# Fitting antibody loops to a helical face of threonine dehydratase

This site on a Bacillaceae threonine dehydratase posed a mixed chemical problem. Its helices displayed leucine, isoleucine and methionine among glutamates and lysines, so a binder had to cover greasy surface without stranding nearby charges away from water or a polar partner.

Target sequence: MEYSLYKKDGKFPCDVTVDYENMVFTVRDSDTTGEVFNSASEVAEWIKQHWSVDQFQQPDDYYDLMKHLESSLQEEIKYE

Starting antibody Fv: VH: QVQLQESGPGLVKPSQTLSLTCSFSGFSISNPDSYSGWIRQPSGKGLEWLAYITGLGTKYYNPSLKSRLTISKDTSKNQVSLKITSVTAADTAVYFCARSEIIGIDYWGQGTLVTVSS VL: DIQMTQSTSSLSASVGDRVTITCRASQRIDGFLAWYQQKPGKAVKLLIYYASYLQSGVPSRFSGSGSGTDYTLTISSLQQEDFATYFCQQDLSYPYTFGQGTKLEIK

Structure prediction before any mutation:
Amino acid sequence: MEYSLYKKDGKFPCDVTVDYENMVFTVRDSDTTGEVFNSASEVAEWIKQHWSVDQFQQPDDYYDLMKHLESSLQEEIKYE
Amino acid sequence: QVQLQESGPGLVKPSQTLSLTCSFSGFSISNPDSYSGWIRQPSGKGLEWLAYITGLGTKYYNPSLKSRLTISKDTSKNQVSLKITSVTAADTAVYFCARSEIIGIDYWGQGTLVTVSS
Amino acid sequence: DIQMTQSTSSLSASVGDRVTITCRASQRIDGFLAWYQQKPGKAVKLLIYYASYLQSGVPSRFSGSGSGTDYTLTISSLQQEDFATYFCQQDLSYPYTFGQGTKLEIK
């Protein structure tokens, strides 16, 4: 998945990539700096530590991002 | 079906090390996006989060207890263990194994009582 | 550390009542709040995650709401099986702290 969201003061979007097929887990902040991770959960922990919902023009974009990160993890857990 | 089972001593003497093990079935603790860990509840009191470990081995500890806590995993046995050193009566509690996703603890063990008594 | 406060430790109610349980964080938690149900002899059950999302298998009479520091769990029509202790937890930052619990009792 790729997800873009804008901070209130940001000229550039924040971009989040979670791609299990290619093992790509990245965040690009609004100052164009980037971070590379090894899992969706590491992306989520970084976002919790470095972003807050009040920074974003649309708070629902932040909530939707975190919900999408959660749902991307569900498939491998269910054995029946 | 995901199942979590705690095992450990029922009684531990003060100053000793408390060791707990959680066995997981229906879920691999090697999953890099899930947290496995421990929560405790003293009798008649609230819940206290202790520690998580991820499938990649990243560890998170309650800072108030961090100097006494060690969390570890054994991927070949699909087990997560917790050690608490230098126990006192304040460590008497029901200890729960837990599996958490990014948001919310979706599976809990039934809990195991550990009593610290001289 | 983020402190979670459930100001009511015990609440008496009758079957059919609408019940509201409150939880307050010492600082903003951005919706990273979960609600749990605990009954003696049973595993703790996740009810609500991310402030307002209903966990799979949880009856729709349960709902969560709130933002910032103030959050609520609502049971719209209390059932016999709902008498239990309810805990909130913030999962924004470790230590992932819980409220003290609210015990819901039969009036």
């Amino acid at each position: 998945m790729e997800y873009s969201l804008y901070k209130k003061d940001g000229k550039f979007p924040c971009d989040v990539t979670v791609d299990y097929e290619n093992m790509v887990f990245t965040v690009r902040d609004s100052d164009t700096t980037g971070e590379v991770f090894n899992s969706a959960s590491e992306v989520a922990e970084w976002i919790k530590q470095h972003w807050s919902v009040d920074q974003f023009q649309q708070p629902d974009d932040y909530y939707d991002l975190m919900k999408h990160l959660e749902s991307s993890l569900q498939e491998e857990i269910k054995y029946e | 079906q995901v199942q979590l089972q705690e095992s450990g001593p029922g009684l531990v003497k003060p100053s000793q090390t408390l060791s707990l093990t959680c066995s997981f079935s229906g879920f691999s603790i090697s999953n890099p996006d899930s947290y496995s860990g421990w929560i405790r509840q003293p009798s008649g009191k609230g819940l206290e989060w202790l520690a998580y470990i991820t499938g990649l081995g990243t560890k998170y500890y309650n800072p108030s207890l961090k100097s006494r806590l060690t969390i570890s995993k054994d991927t070949s046995k699909n087990q997560v263990s917790l050690k608490i050193t230098s126990v006192t009566a304040a460590d008497t509690a029901v200890y729960f194994c837990a599996r958490s996703e990014i948001i919310g603890i979706d599976y809990w063990g039934q809990g195991t009582l550990v009593t610290v008594s001289s | 550390d983020i402190q979670m406060t459930q100001s009511t430790s015990s609440l008496s109610a009758s079957v059919g009542d609408r019940v509201t349980i409150t939880c307050r964080a010492s600082q903003r938690i951005d919706g990273f709040l979960a609600w749990y149900q605990q009954k003696p002899g049973k595993a703790v059950k996740l009810l609500i995650y991310y402030a307002s999302y209903l966990q799979s298998g949880v009856p729709s009479r349960f709902s969560g709401s709130g933002s910032g520091t103030d959050y609520t769990l609502t049971i719209s029509s209390l059932q016999q099986e709902d008498f239990a202790t309810y805990f909130c937890q913030q999962d924004l930052s470790y230590p992932y702290t819980f409220g003290q619990g609210t015990k819901l009792e039969i009036k």

All structures and binding outcomes here were computed by a structure prediction model, and none was measured. Numbering runs sequentially along each chain.

In the starting model, heavy-chain Ile102 lay against target Ser41, Ala44, Leu69 and Leu73, while heavy-chain Asp33 hydrogen-bonded around the start of the helix at target Ala40. Light-chain Phe32 covered target Lys48, Tyr62 and Met66. Each trial was built on and compared with the template, meaning the best design up to that point.

## Trial 1: light-chain D30L

Light-chain D30L was predicted to be severely damaging. This CDR-L1 aspartate had touched target Val53 and hydrogen-bonded to its backbone. Leucine's side chain cannot make that bond, which may have mattered, although the variant could not be placed reliably enough to tell.

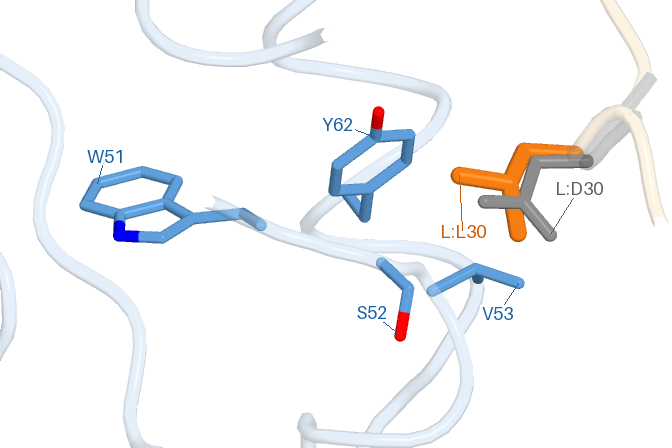
Light-chain D30L is overlaid on the template's pose, with the old side chain gray, the new one orange, and target Trp51, Ser52, Val53 and Tyr62 blue. In every panel, a dashed line is a polar contact in that particular model; the text goes by what most predictions agree on, which may be fewer bonds.

## Trial 2: heavy-chain G26S

Heavy-chain G26S ranked about level with the template and was not kept. Neither residue at this CDR-H1 position held a consistent target contact. Elsewhere, heavy-chain Leu56 lost touch with target Asn38 at no apparent cost.

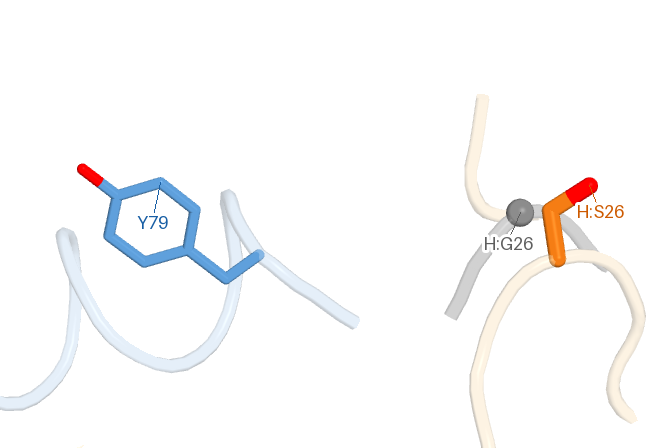
Heavy-chain G26S is shown with target Tyr79.

## Trial 3: light-chain D30N

Light-chain D30N gave a far poorer predicted binder, with no dependable pose. Asparagine preserves aspartate's size but removes its charge, so this template may have relied on a carboxylate to accept the backbone hydrogen bond from target Val53.

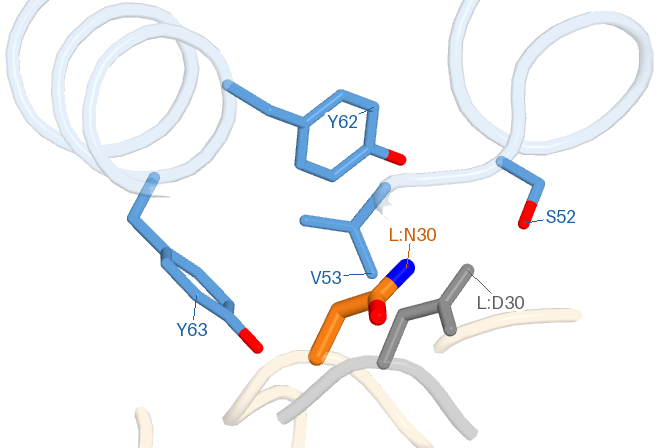
Light-chain D30N appears with target Ser52, Val53, Tyr62 and Tyr63.

## Trial 4: light-chain L92W

The calculation strongly disfavored light-chain L92W. The CDR-L3 leucine had rested against target Lys48, whereas the variant's placement was uncertain. A rigid indole was plausibly too bulky for that space.

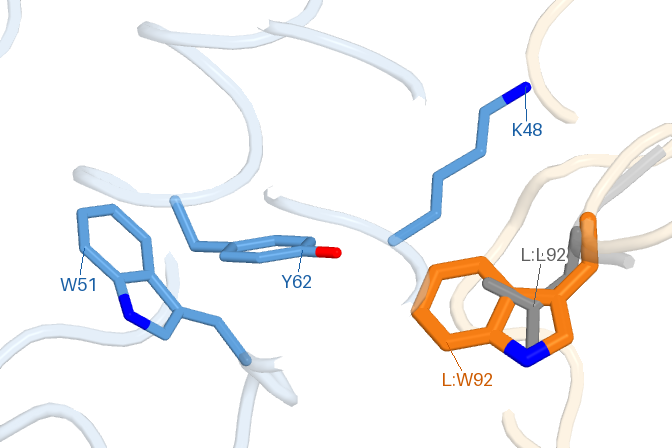
Light-chain L92W is drawn with target Lys48, Trp51 and Tyr62.

## Trial 5: heavy-chain D33F

Heavy-chain D33F ranked far lower. The CDR-H1 aspartate had hydrogen-bonded to target Tyr20, Ser39 and Ser41, and to the backbone of Ala40 and Ser41. The first turn of a helix exposes amide groups that suit a small acceptor. Phenylalanine offers them only bulk, a likely reason that no convincing pose emerged.

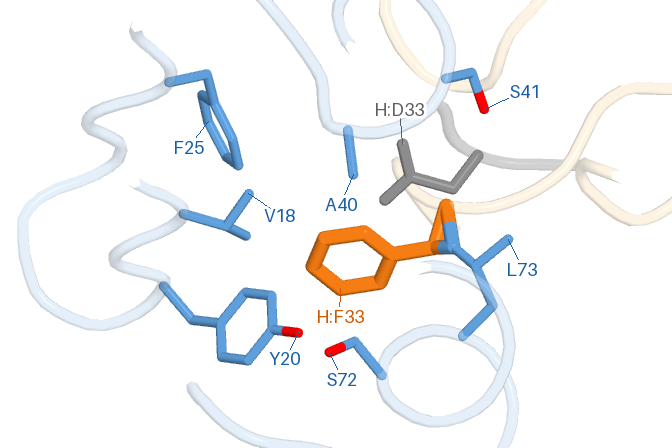
Heavy-chain D33F is shown with target Tyr20, Phe25, Ala40, Ser41 and Leu73.

## Trial 6: heavy-chain T58A and light-chain Y53Q

Together, heavy-chain T58A and light-chain Y53Q had a negative predicted effect. The CDR-H2 threonine had only grazed target Glu42, and the CDR-L2 tyrosine had leaned on target Lys67. With the resulting pose uncertain and both changes made at once, neither could be blamed individually. The starting design remained the template.

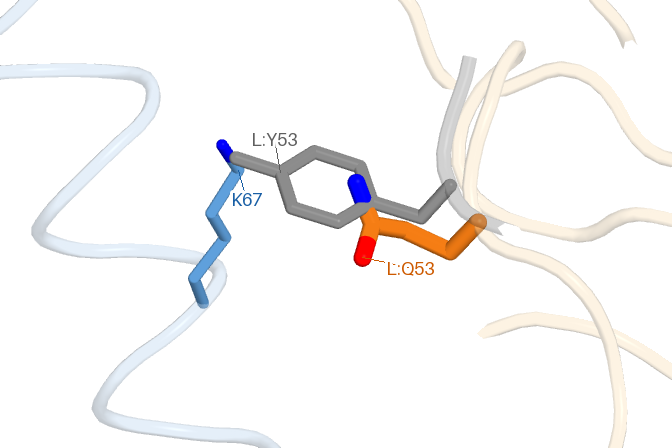
Light-chain Y53Q appears with target Lys67.

## Trial 7: heavy-chain I103L

Heavy-chain I103L ranked far higher and became the template. Both isomers at this CDR-H3 position touched target Glu70 and bonded to it through their backbone, so local contacts did not explain the gain.

Elsewhere, light-chain Tyr50 gained a hydrogen bond to the backbone of target Tyr63, and light-chain Tyr94 met and hydrogen-bonded to target Glu45. Moving the side-chain branch outward may have let the light chain settle more favorably.

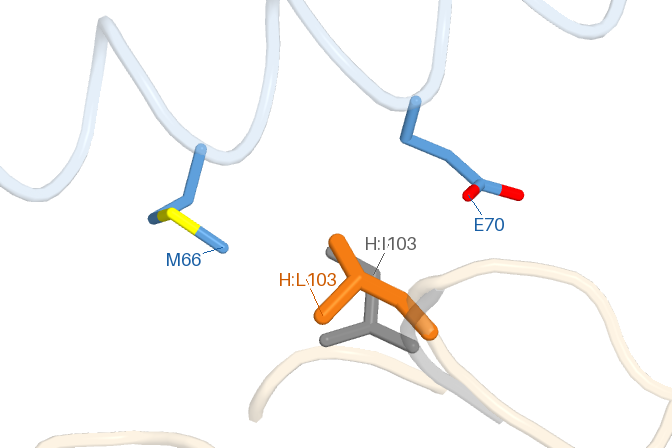
Heavy-chain I103L is drawn with target Met66 and Glu70.

## Trial 8: heavy-chain D33H

The predicted effect of heavy-chain D33H was strongly negative. Histidine touched target Tyr20, Phe25, Ser39 and Leu73 and kept the bond to the Ala40 backbone, but lost aspartate's other hydrogen bonds. Removing a like charge near target Glu76 evidently did not compensate. As with phenylalanine, a ring seemed ill-suited to this polar niche. Light-chain Tyr94 also lost its hold on target Glu45.

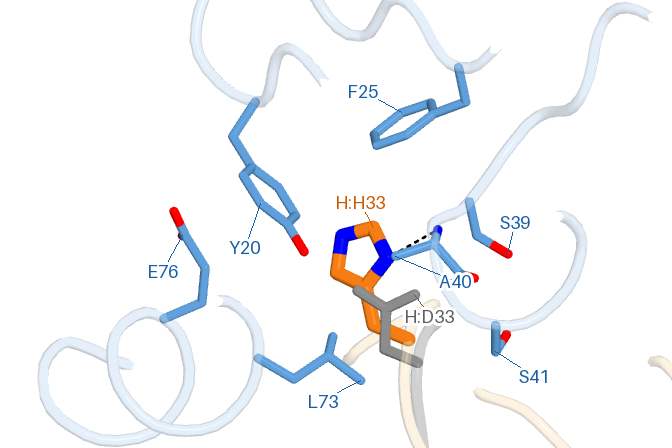
Heavy-chain D33H is shown with target Tyr20, Phe25, Ser39, Ala40, Ser41, Leu73 and Glu76.

## Trial 9: heavy-chain E101L

Heavy-chain E101L was predicted to be advantageous and was carried forward. The CDR-H3 glutamate had touched target Leu73 while holding its negative charge close to target Glu70. Leucine lay against target Leu73 and Gln74, probably relieving repulsion while matching the nonpolar surface. The gain came despite lost hydrogen bonds, including those from heavy-chain Asp33 to the side chains of target Ser39 and Ser41.

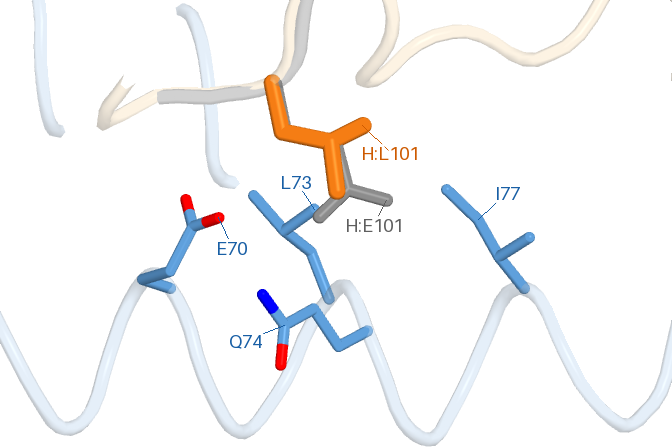
Heavy-chain E101L appears with target Glu70, Leu73, Gln74 and Ile77.

## Trial 10: heavy-chain S34I and G57D

The calculation favored heavy-chain S34I with G57D, and both entered the template. In CDR-H1, serine had brushed target Ser41, and isoleucine also reached lightly toward target Ile77. Heavy-chain position 57, in CDR-H2, made no lasting contact before or after.

Heavy-chain Tyr60 now met target Glu45, and heavy-chain Ile102 added target Ala40. That suggested a subtle reseating of the loops, which could not be assigned to either change alone.

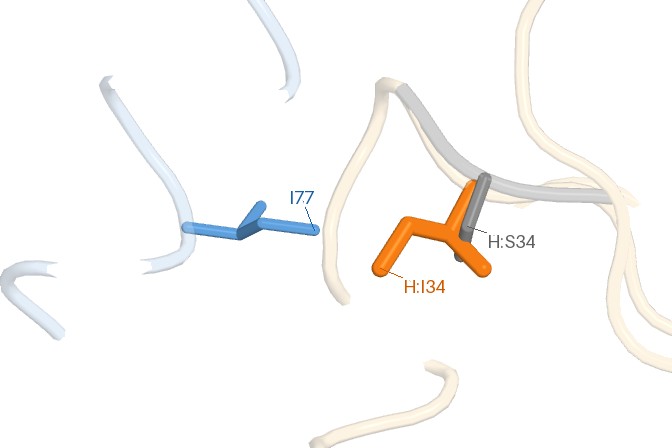
Heavy-chain S34I is drawn with target Ile77.

## Trial 11: heavy-chain D33N and light-chain Y50F

Heavy-chain D33N with light-chain Y50F was predicted to be tolerated, leaving the template unchanged. Asparagine lost target Tyr20 but still bonded to target Ala40 and Ser41, suggesting that compact polarity mattered more than charge there. In CDR-L2, phenylalanine retained the tyrosine's contacts with target Tyr63 and Met66 but not Lys67.

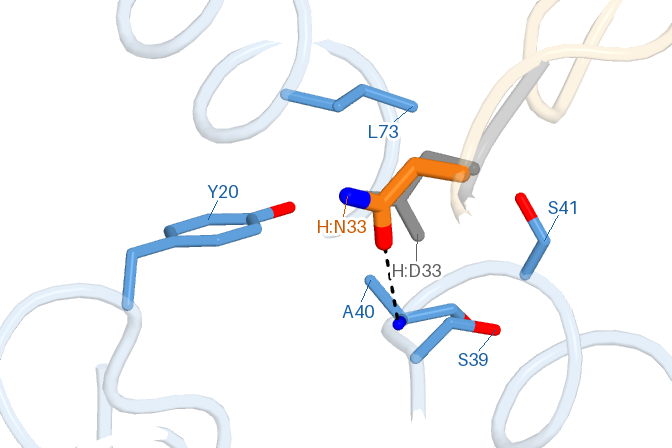
Heavy-chain D33N is shown with target Tyr20, Ser39, Ala40, Ser41 and Leu73.

## Trial 12: light-chain Y50P

Light-chain Y50P produced a poorer predicted binder. Tyrosine had spanned target Tyr63, Met66 and Lys67, whereas proline reached only Tyr63. Heavy-chain Tyr35 also lost its hydrogen bond to target Glu45. Proline's constrained backbone may have disturbed CDR-L2 and shifted the wider interface.

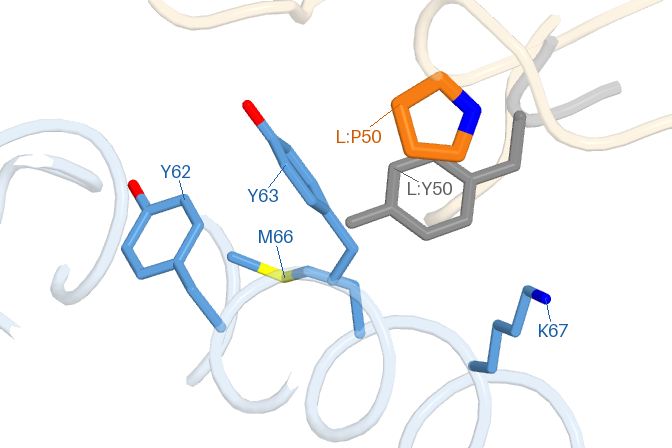
Light-chain Y50P appears with target Tyr62, Tyr63, Met66 and Lys67.

## Trial 13: heavy-chain I102L and light-chain D91G

Combining heavy-chain I102L and light-chain D91G left the ranking essentially unchanged, and neither was kept. Leucine covered much the same patch as isoleucine, trading side-chain contact with target Ala40 for Glu70. The CDR-L3 aspartate had bonded to target Lys48 through its backbone, which glycine also did.

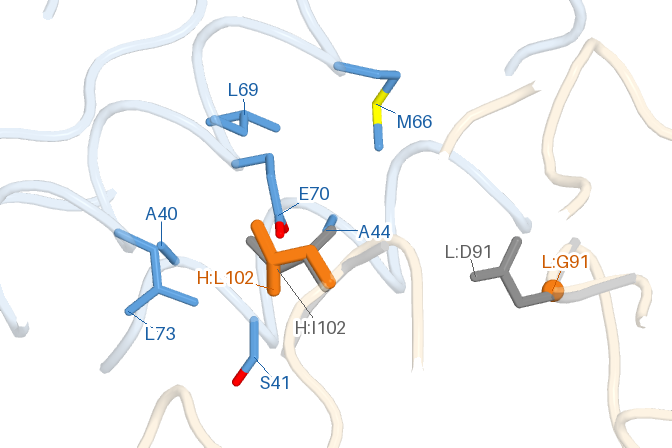
Heavy-chain I102L and light-chain D91G are drawn with target Ala40, Ser41, Ala44, Leu69, Glu70 and Leu73.

## Trial 14: light-chain Y53Q and Y94K

The predicted effect of light-chain Y53Q plus Y94K was neutral, so the template stood. Glutamine preserved the contact with target Lys67. In CDR-L3, lysine replaced tyrosine's hydrogen bond and packing against target Glu45 with a salt bridge. Any benefit may have been offset by losses elsewhere, including the bond from light-chain Tyr96 to target Lys48.

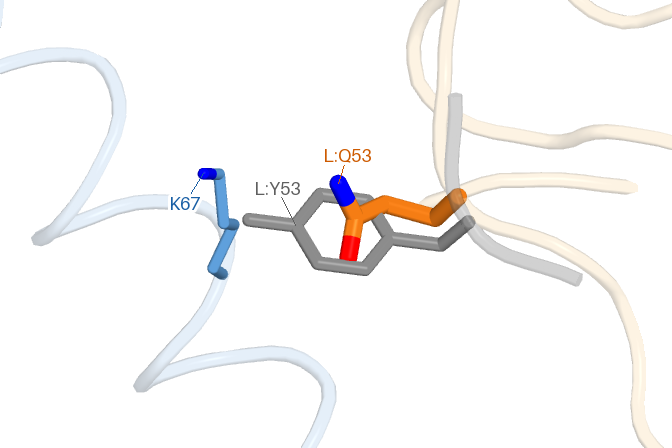
Light-chain Y53Q is shown with target Lys67.

## Trial 15: light-chain L92V

Light-chain L92V ranked alongside the template and was not adopted. The shorter valine scarcely reached target Lys48, implying that leucine's fuller contact there contributed little.

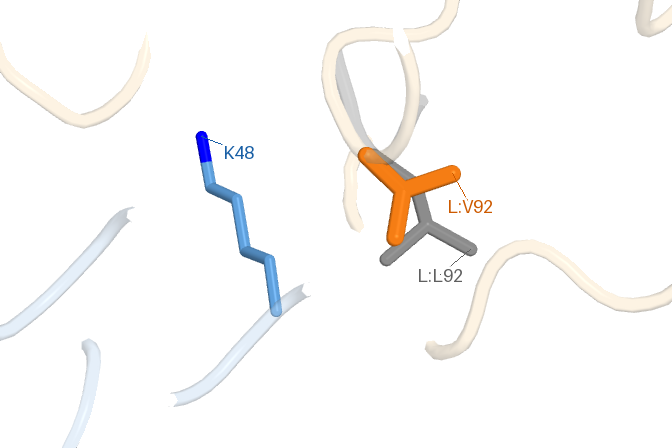
Light-chain L92V appears with target Lys48.

## Trial 16: light-chain L92K

The calculation neither favored nor disfavored light-chain L92K, so leucine stayed. Lysine exchanged packing against target Lys48 for hydrogen bonds to the backbone of target Lys48 and Trp51. Light-chain Tyr96 took over from Tyr94 in bonding to target Glu45. A flexible chain apparently found room where tryptophan, on an earlier template, had not.

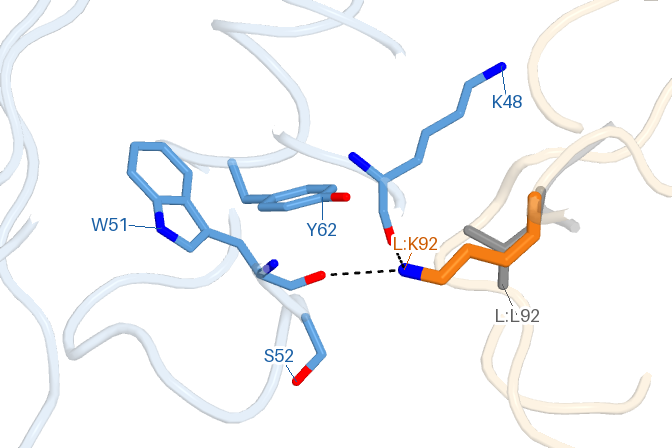
Light-chain L92K is drawn with target Lys48, Trp51, Ser52 and Tyr62.

## Trial 17: heavy-chain T54F and light-chain D30N

Heavy-chain T54F with light-chain D30N was an equally good predicted binder and was not carried forward. The CDR-H2 phenylalanine reached target Glu45, where threonine had made no regular contact. Asparagine touched target Val53 just as aspartate had.

Unlike in trial 3, the template's light-chain Asp30 had no hydrogen bond to that backbone to lose. The interface may have grown less dependent on it, or the phenylalanine may have compensated.

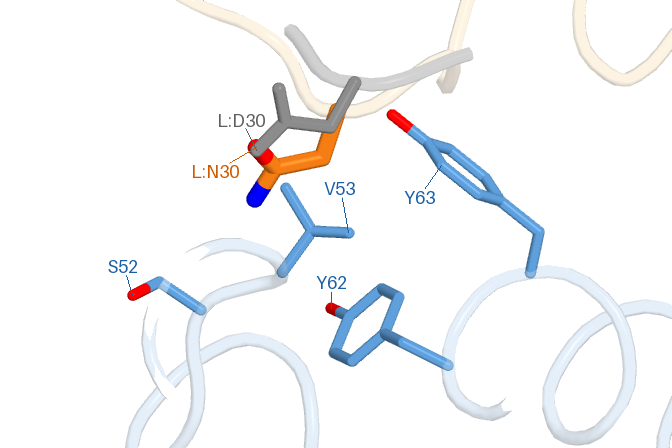
Light-chain D30N is shown with target Ser52, Val53, Tyr62 and Tyr63.

## Trial 18: light-chain Y50E

Light-chain Y50E was predicted to be tolerated but did not replace the template. Glutamate gave up target Met66, kept Tyr63 and was modelled hydrogen-bonding to the Lys67 backbone. An aromatic ring thus seemed dispensable, supporting the idea that proline's penalty came from its geometry.

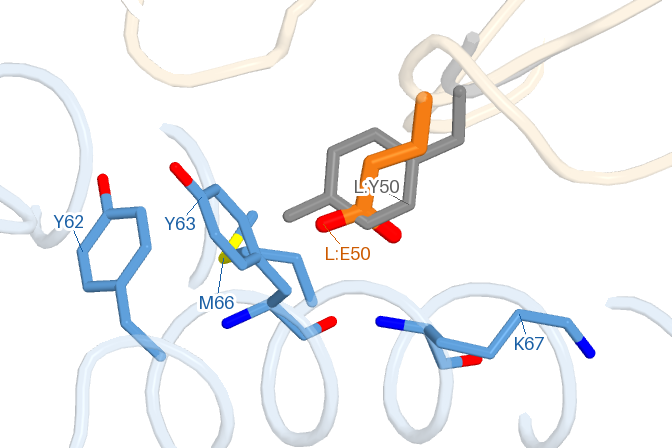
Light-chain Y50E appears with target Tyr62, Tyr63, Met66 and Lys67.

## The final design and what this target wants

The best design was the template from trial 10, carrying heavy-chain S34I, G57D, E101L and I103L. It ranked far higher than the start, and its interface was confidently predicted.

Final sequence: VH: QVQLQESGPGLVKPSQTLSLTCSFSGFSISNPDIYSGWIRQPSGKGLEWLAYITGLDTKYYNPSLKSRLTISKDTSKNQVSLKITSVTAADTAVYFCARSLILGIDYWGQGTLVTVSS VL: DIQMTQSTSSLSASVGDRVTITCRASQRIDGFLAWYQQKPGKAVKLLIYYASYLQSGVPSRFSGSGSGTDYTLTISSLQQEDFATYFCQQDLSYPYTFGQGTKLEIK

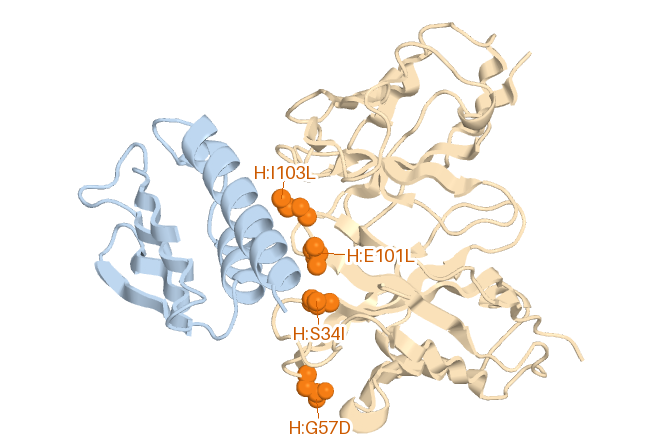
The final complex shows the target in pale blue, the binder in pale orange, and side chains differing from the start as orange spheres.

The predictions favored an aliphatic CDR-H3 against target Leu69, Glu70, Leu73 and Ile77. That meant leucine over glutamate at heavy-chain 101, isoleucine or leucine at 102, and leucine over isoleucine at 103, with backbone groups satisfying target Glu70. Heavy-chain 33 needed a compact hydrogen-bonding residue at the helix start, either aspartate or, in a paired change, asparagine. Heavy-chain Ile34 and Asp57 were supported only as a pair.

Around that core, heavy-chain Tyr35 and light-chain Tyr94 and Tyr96 supplied polar partners for target Glu45 and Lys48. Light-chain Phe32 covered target Tyr62 and Met66, although it was never varied. Light-chain positions 50 and 92 accepted both nonpolar and charged side chains.

The calculations argued against rings at heavy-chain 33, a negative charge at heavy-chain 101, tryptophan at light-chain 92 and proline at light-chain 50. Aspartate remained the safer predicted choice at light-chain 30, where tolerance for a replacement depended on the rest of the design.